# Editing a minibinder against a DUF86 domain-containing protein

The target was a DUF86 domain-containing protein from Bacteroidota.

Target sequence: MKRNLGDRERLLHILEAIENIESFLESIDFDEFIGSKLHRAATERQLEIIGEATAAISDELKAKYAEVEWQPIKRFRNIIVHEYFGISIQILWGVVQKELPILKAQIQQIIKDLN

Starting binder sequence: MSRLEQLKEIQTFQAENYGRDDPRYKEVVYKMAELAEQGNAEELEKVLEDMVAHLREKAESLPEDSPEQDIAWGLIIIIKALYRELIDVINQ

The predicted pose of the binder on its target:
């Protein structure tokens, strides 16, 4: 089976999207995040990009790095209730703060391994 | 609102909204809250690992690309984030 030639590029897109979220929220606390539709929309757009790139990564690479939560990452944003003030935003914030750093480290290691 | 009050709201929301069609999810969210109050990080991690395995098994059994499958997969990330918040509370 031929290797997916785009896997490295997809991983770089994931890393860039995570770094964009980090940049958008660098000086933002939770109260500011709740009050800013701009920051929330920007974050959600990057999460969409992460899901799209994850979907495009080959099954071969996903099997090799099975510790990464590929399917949960791809489908996470479908749960977020954009119109529910406070609670869905709190869940979004928690995921960004607690899960994205882990994903970032995993993606960085995969990219390093592909050199 | 304090972070502890936020976590209680998150736990209640998850248990009542995401646990509607999965009684095990509801029980686990409330159990995780109880274990965090006790400072029992070891059992909290075991309960999380069992729940993640349950959600993965459920997602794999559901029709491909169904809304229900998407929810089951997505809940893995949501409950792991809750776990990390609770661990941070225990360690503070």
């Amino acid at each position: 089976m031929k290797r997916n030639l785009g896997d490295r590029e997809r991983l770089l897109h994931i890393l860039e999207a995570i770094e964009n979220i980090e940049s958008f929220l660098e000086s933002i606390d939770f109260d500011e995040f709740i009050g800013s539709k701009l920051h929330r929309a920007a974050t959600e757009r990057q999460l969409e990009i992460i899901g799209e790139a994850t979907a495009a990564i080959s099954d071969e690479l996903k099997a090799k790095y099975a510790e990464v939560e590929w399917q949960p990452i791809k489908r996470f944003r479908n749960i977020i209730v954009h119109e529910y003030f406070g609670i869905s935003i709190q869940i979004l914030w928690g995921v960004v703060q607690k899960e994205l750093p882990i994903l970032k480290a995993q993606i960085q290691q995969i990219i390093k391994d592909l050199n | 609102m304090s972070r502890l009050e936020q976590l209680k709201e998150i736990q209640t929301f998850q248990a009542e909204n995401y646990g509607r069609d999965d009684p095990r999810y509801k029980e686990v969210v409330y159990k995780m809250a109880e274990l965090a109050e006790q400072g029992n990080a070891e059992e909290l991690e075991k309960v999380l690992e069992d729940m993640v395995a349950h959600l993965r098994e459920k997602a794999e059994s559901l029709p491909e690309d169904s809304p229900e499958q998407d929810i089951a997969w997505g809940l893995i990330i949501i409950i792991k984030a809750l776990y990390r918040e609770l661990i941070d509370v225990i360690n503070q």

All structures and effects described here are computed predictions that have not been checked by measurement.

## Trial 1: F13H, D65N, D70E

This variant was predicted to lose much of its affinity. The binder's D65 and D70 had formed salt bridges with target R75, and D70 had hydrogen-bonded to target N78. Neither neutral N65 nor the longer E70 maintained those bonds, suggesting that charge alone was not enough at position 70. In helix 1, H13 still met target I87 but lost the phenylalanine's contacts with target Y84 and I91. The starting design remained the parent sequence.

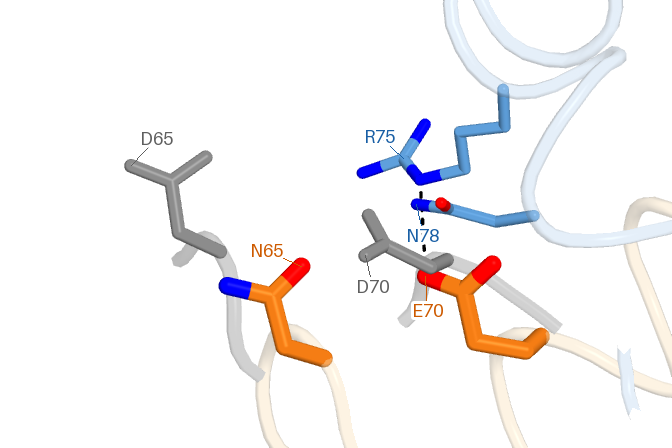
D70E and D65N beside target R75 and N78, with old side chains in gray, new ones in orange and target residues in blue. Dashes in these pictures mark polar contacts in a single prediction; some don't hold up in repeat predictions, and the text doesn't count them.

## Trial 2: Y18M, E64Q, D88E

These edits pushed modelled binding downward and were dropped. Neutralizing the binder's loop residue E64 removed its salt bridge to target R75, and M18 lay against target I91 where tyrosine had met target I79. E88 preserved the salt bridge to target K98, making the other edits the likelier causes.

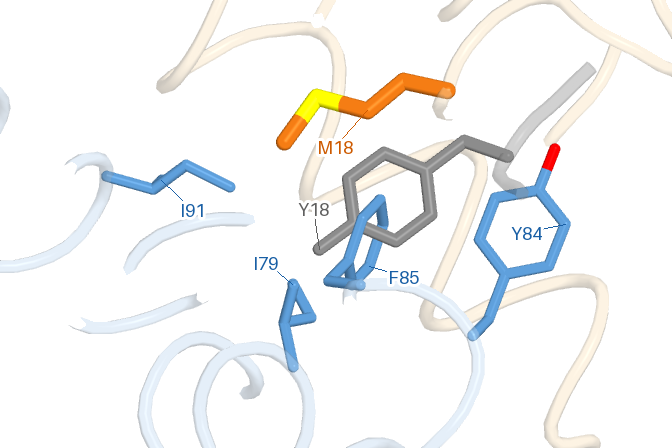
Y18M with target I79, Y84, F85 and I91.

## Trial 3: I10F, N17V, W73R

The binder lost predicted affinity sharply. In the parent sequence, I10 rested on target Q90 and I91, W73 covered target Q71, P72 and R75, and N17 had no stable partner. Extra bulk at position 10 or a positive charge near target R75 may have interfered, but the variant could not be placed reliably on the target, so its contacts offered no explanation.

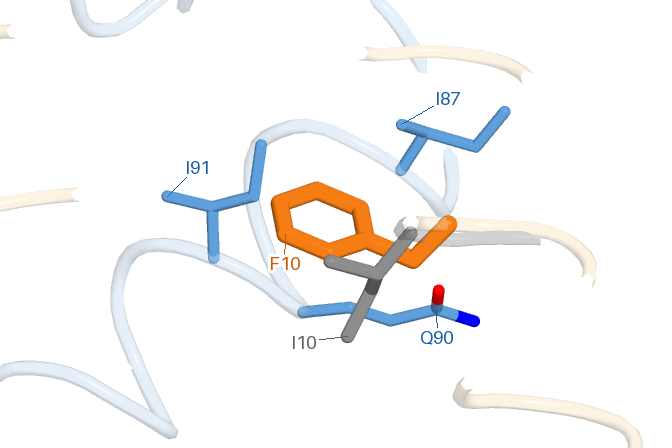
I10F near target I87, Q90 and I91, with the variant overlaid on the parent's pose.

## Trial 4: Q14R, W73M, I76L

Swapping in these residues left a much weaker predicted binder. R14 traded glutamine's contact with target I91 for a hydrogen bond to target Q90. M73 kept the tryptophan's partners and added target I79, while L76 lost isoleucine's hold on target P72. The whole binder shifted, gaining salt bridges to target K74 but losing hydrogen bonds to target R75 and N78.

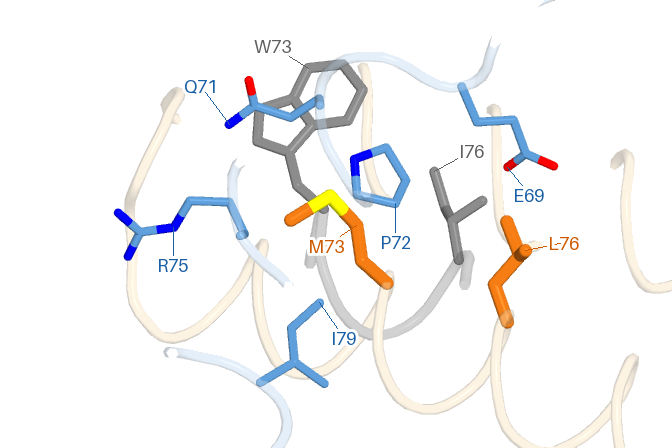
W73M and I76L with target E69, Q71, P72, R75 and I79.

## Trial 5: F13Y, Q14K, I76F

The prediction was a large loss of affinity. The binder moved, leaving Y13 without a steady partner and K14 against target Q90, so positions 10, 13 and 14 all let go of target I91. F76 met target E69 instead of P72. Giving up these nonpolar contacts plausibly contributed.

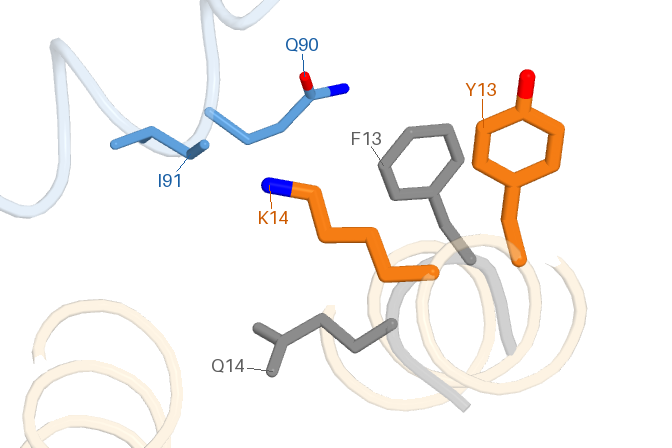
F13Y and Q14K near target Q90 and I91, with the parent overlaid on the new pose.

## Trial 6: M1H, Y18Q, D88Q

This variant was expected to bind far more weakly than the parent sequence. Binder position 1 had no lasting contact before or after. Q18 gave up tyrosine's packing against target I79 and only grazed target F85 and G86, while Q88 reduced the salt bridge with target K98 to a neutral hydrogen bond. Either loss could have mattered.

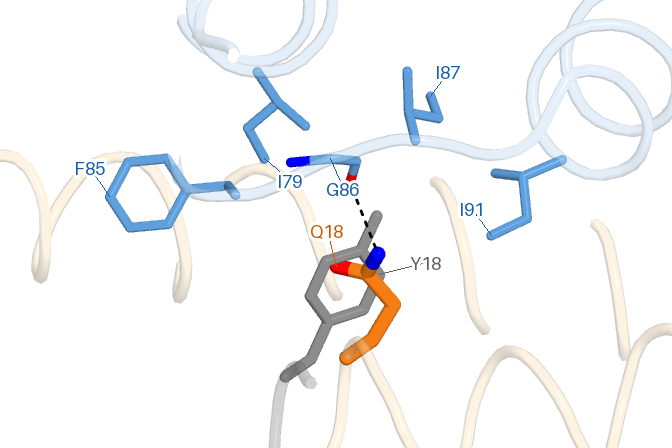
Y18Q with target I79, F85, G86, I87 and I91.

## Trial 7: R3Y, G74F, E85K

Together, these edits lowered computed binding. The binder's G74, in helix 4, had sat just within reach of the target. F74 pressed against target R75, I79 and I87, but binder I78 came away from target F76, as though the ring acted as a wedge. K85 still touched target K98, now placing like charges together, and Y3 merely brushed that lysine.

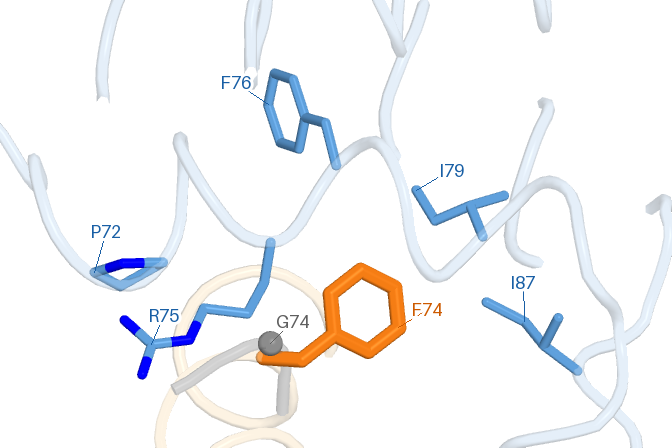
G74F among target P72, R75, F76, I79 and I87.

## Trial 8: R3Q, F13Y, Q69M

The binder kept about the same predicted affinity. Y13 retained the ring's contacts with target I87 and I91, and exchanged target Y84 for a hydrogen bond to target E83. M69 lay along target R75 in place of glutamine's hydrogen bond, and position 3 stayed unengaged. These trades appeared to balance, and the parent sequence was retained.

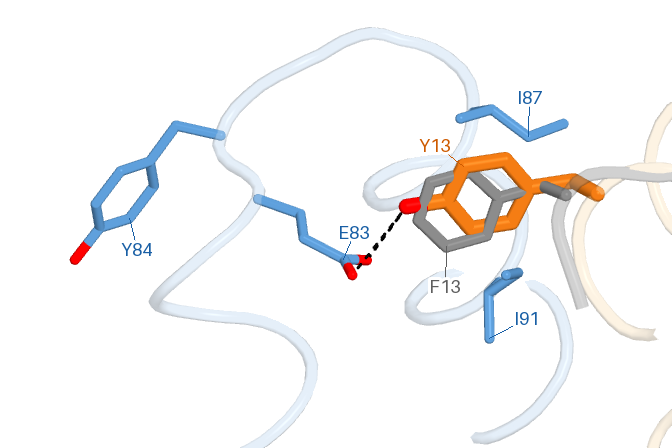
F13Y with target E83, Y84, I87 and I91.

## Trial 9: N17Q, A81S, R84H

Swapping in these residues gave a stronger predicted binder. A81 had simply rested on target V95. Serine, still small but carrying a hydroxyl, kept that contact and hydrogen-bonded to the backbone of target G94 and V95, while its own backbone bonded to target E99.

H84 stayed against target K98 and I102, replacing arginine's salt bridge to target E99 with a hydrogen bond. Q17 only skimmed target E83. Serine's new bonds were a plausible source of the gain, though no edit was tested alone. All three were carried into the new parent sequence.

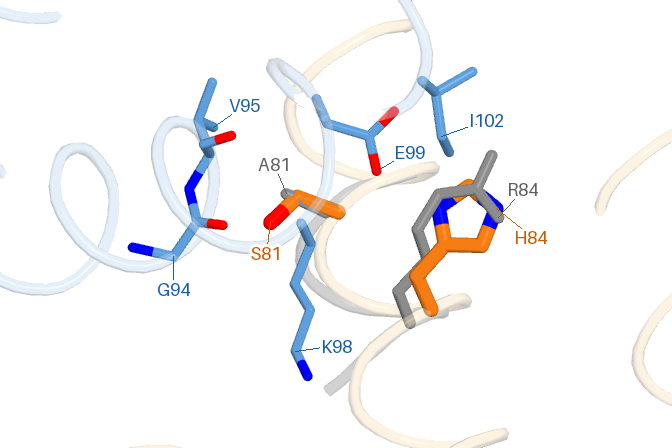
A81S and R84H with target G94, V95, K98, E99 and I102.

## Trial 10: Q69N, L75I, E85V

The result was a steep predicted loss against the new parent sequence. The binder's Q69 had hydrogen-bonded to target R75, L75 had grazed target I79, and E85 had leaned on target K98. No dependable complex emerged to explain the loss, although all three replacements generally favor helices less than the residues they displaced.

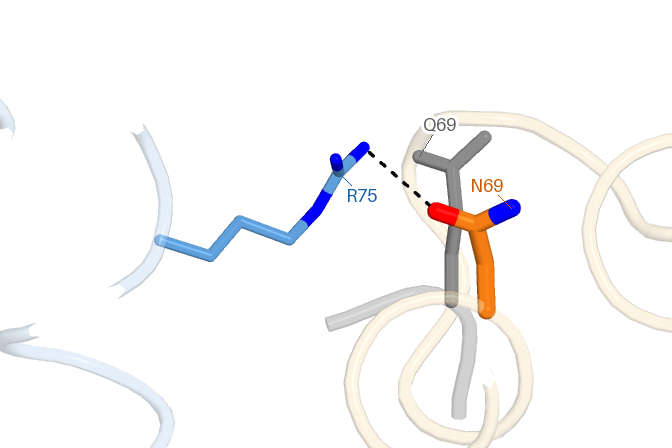
Q69N beside target R75.

## Trial 11: I10H, W73Y, E85W

This variant was modelled to lose a great deal of affinity. The more polar H10 abandoned target Q90 and I91, and bulky W85 left target K98. Y73 kept target Q71 and P72 but not R75, which also lost its bonds to binder E64 and Q69 as the pose changed. New contacts around target Y84 and F85 evidently did not compensate.

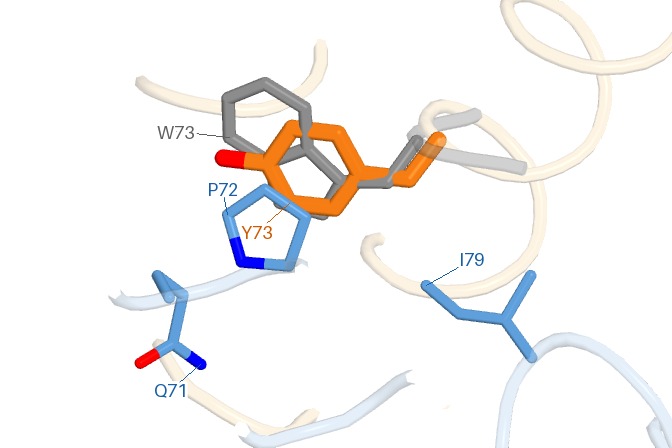
W73Y near target Q71, P72 and I79, with the parent overlaid on the new pose.

## Trial 12: F13M, I76M, E85M

The three methionines drove predicted binding far down. M13 left the patch formed by target Y84, I87 and I91, M76 lost close contact with target E69 and P72, and M85 left target K98. The binder settled differently, without its salt bridges to target R75. These flexible side chains may have defined the fit less well.

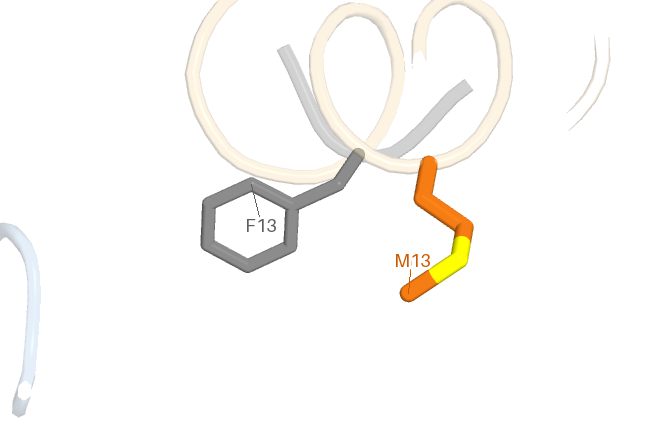
F13M, with the parent overlaid on the new pose and no target residue near enough to draw.

## Trial 13: I10A, Q69E, L75I

The binder's computed affinity fell heavily. A10 reached target Q90 but no longer I91, and binder F13 lost that isoleucine too. E69 turned a hydrogen bond with target R75 into a salt bridge, yet binder E64 lost its own, so the added charge may have bought little. Binder position 75 remained peripheral.

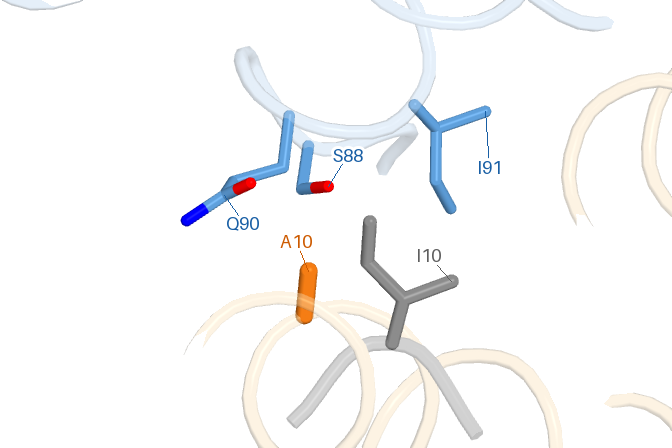
I10A with target S88, Q90 and I91.

## Trial 14: D70S, G74L, E85F

These substitutions left a weaker binder in the model. S70 kept the hydrogen bond to target N78 but lost the salt bridge to target R75. L74 pressed on target R75, F76 and F85, and the binder's F85 lay against target G94 and K98. The pose shifted, breaking binder S81's bonds to the target backbone. As with G74F, binder I78 parted from target F76, again suggesting little room at position 74.

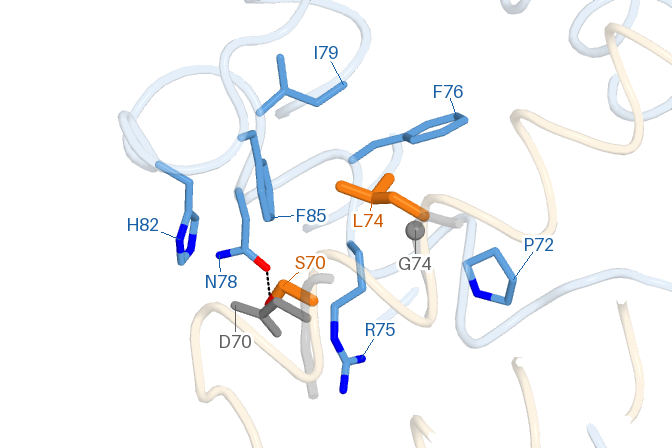
D70S and G74L with target P72, R75, F76, N78, I79, H82 and F85.

## Trial 15: R3F, I10V, K80I

A large affinity loss was predicted. F3 lost the hydrogen bond that arginine made to the backbone of target Q90 in this parent sequence. V10, just one carbon smaller than isoleucine, no longer reached target I91, and nonpolar I80 could not replace lysine's salt bridge to target E69. Each edit removed something, so none could be singled out.

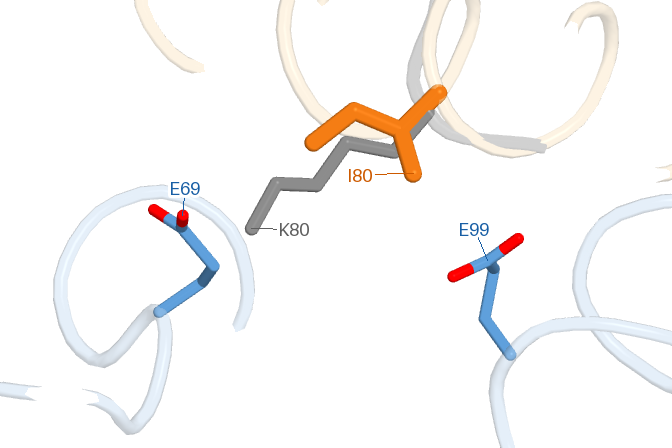
K80I with target E69 and E99.

## Trial 16: F13N, D70N, W73G

This variant was predicted to gain affinity. N70 gave up aspartate's salt bridge but stayed against target R75 and hydrogen-bonded to both target N78 and Y84. N13 lost the phenylalanine's packing, and G73 only brushed target P72 and R75, which tryptophan had covered.

Elsewhere, binder Q14 gained hydrogen bonds to the backbone of target G86 and S88, and binder E64 paired with target K74 as binder D65 released target R75. Removing two large rings may have let the binder settle into these polar contacts, though the edits' separate effects were unknown. All three entered the parent sequence.

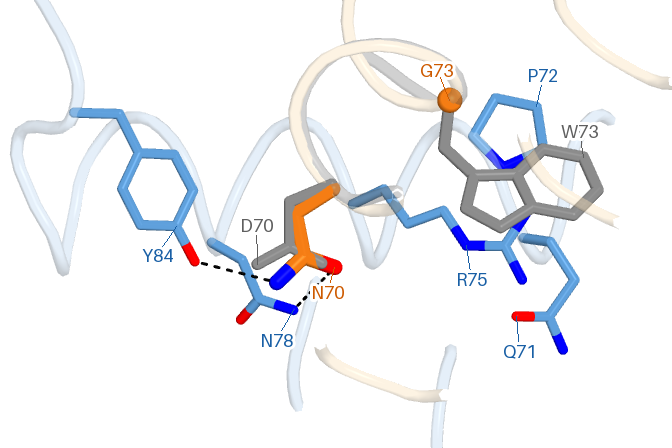
D70N and W73G with target Q71, P72, R75, N78 and Y84.

## Trial 17: P67E, G74D, I76R

These edits pushed expected binding sharply downward and were discarded. The binder's P67 had rested on target Y84 and its I76 on target P72, while G74 lay near target F76 and I79. Charged side chains probably suited these largely nonpolar spots poorly, but there was no reliable pose to confirm it.

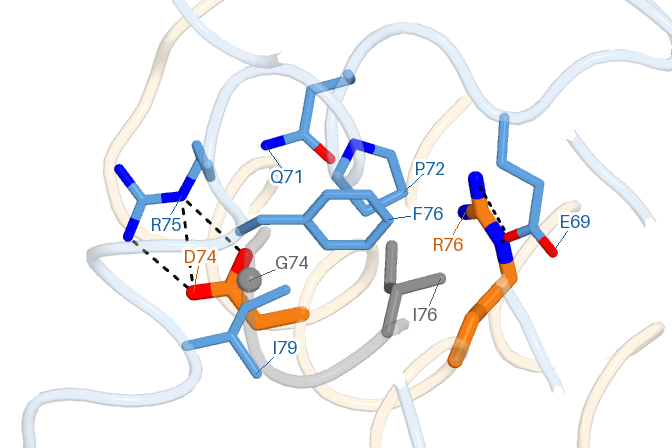
G74D and I76R with target E69, Q71, P72, R75, F76 and I79.

## The final design: F13N, N17Q, D70N, W73G, A81S, R84H

The best design combined the edits of trials 9 and 16. It had a confidently modelled interface and was predicted to bind far better than the start.

Final binder sequence: MSRLEQLKEIQTNQAEQYGRDDPRYKEVVYKMAELAEQGNAEELEKVLEDMVAHLREKAESLPEDSPEQNIAGGLIIIIKSLYHELIDVINQ

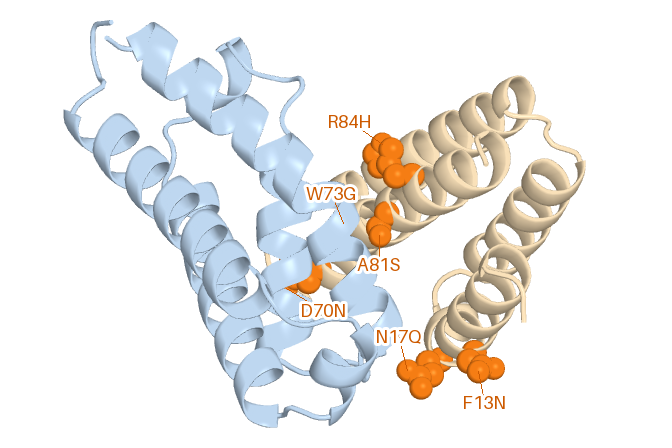
The final complex, with the target in pale blue, the binder in pale orange and side chains that differ from the start as orange spheres.

## What the predictions favored

Binder helix 4 carried most of the interface. Its center favored aliphatic side chains, with I76, I77 and I78 together covering target P72, I73, F76, I91 and V95. Helix 1 added I10 against target Q90 and I91, aromatic Y18 against target F85, and Q14 bonded to the target's loop backbone.

Around that core, the predictions favored compact hydrogen-bonding residues: binder N70 for target N78 and Y84, S81 for the backbone of target G94 and V95, and H84 for target E99. Complementary charges lined the edges, with binder R56 and K80 facing target E69, binder E64 facing target K74, and binder D88 facing target K98. Large rings at binder positions 13 and 73 were dispensable, at least when removed together alongside D70N.

Because edits came in groups, the warnings are inferences. The predictions argued against bulk or charge at binder G74, against replacing binder I10, Y18, I76 or E85, and against neutralizing binder E64, K80 or D88.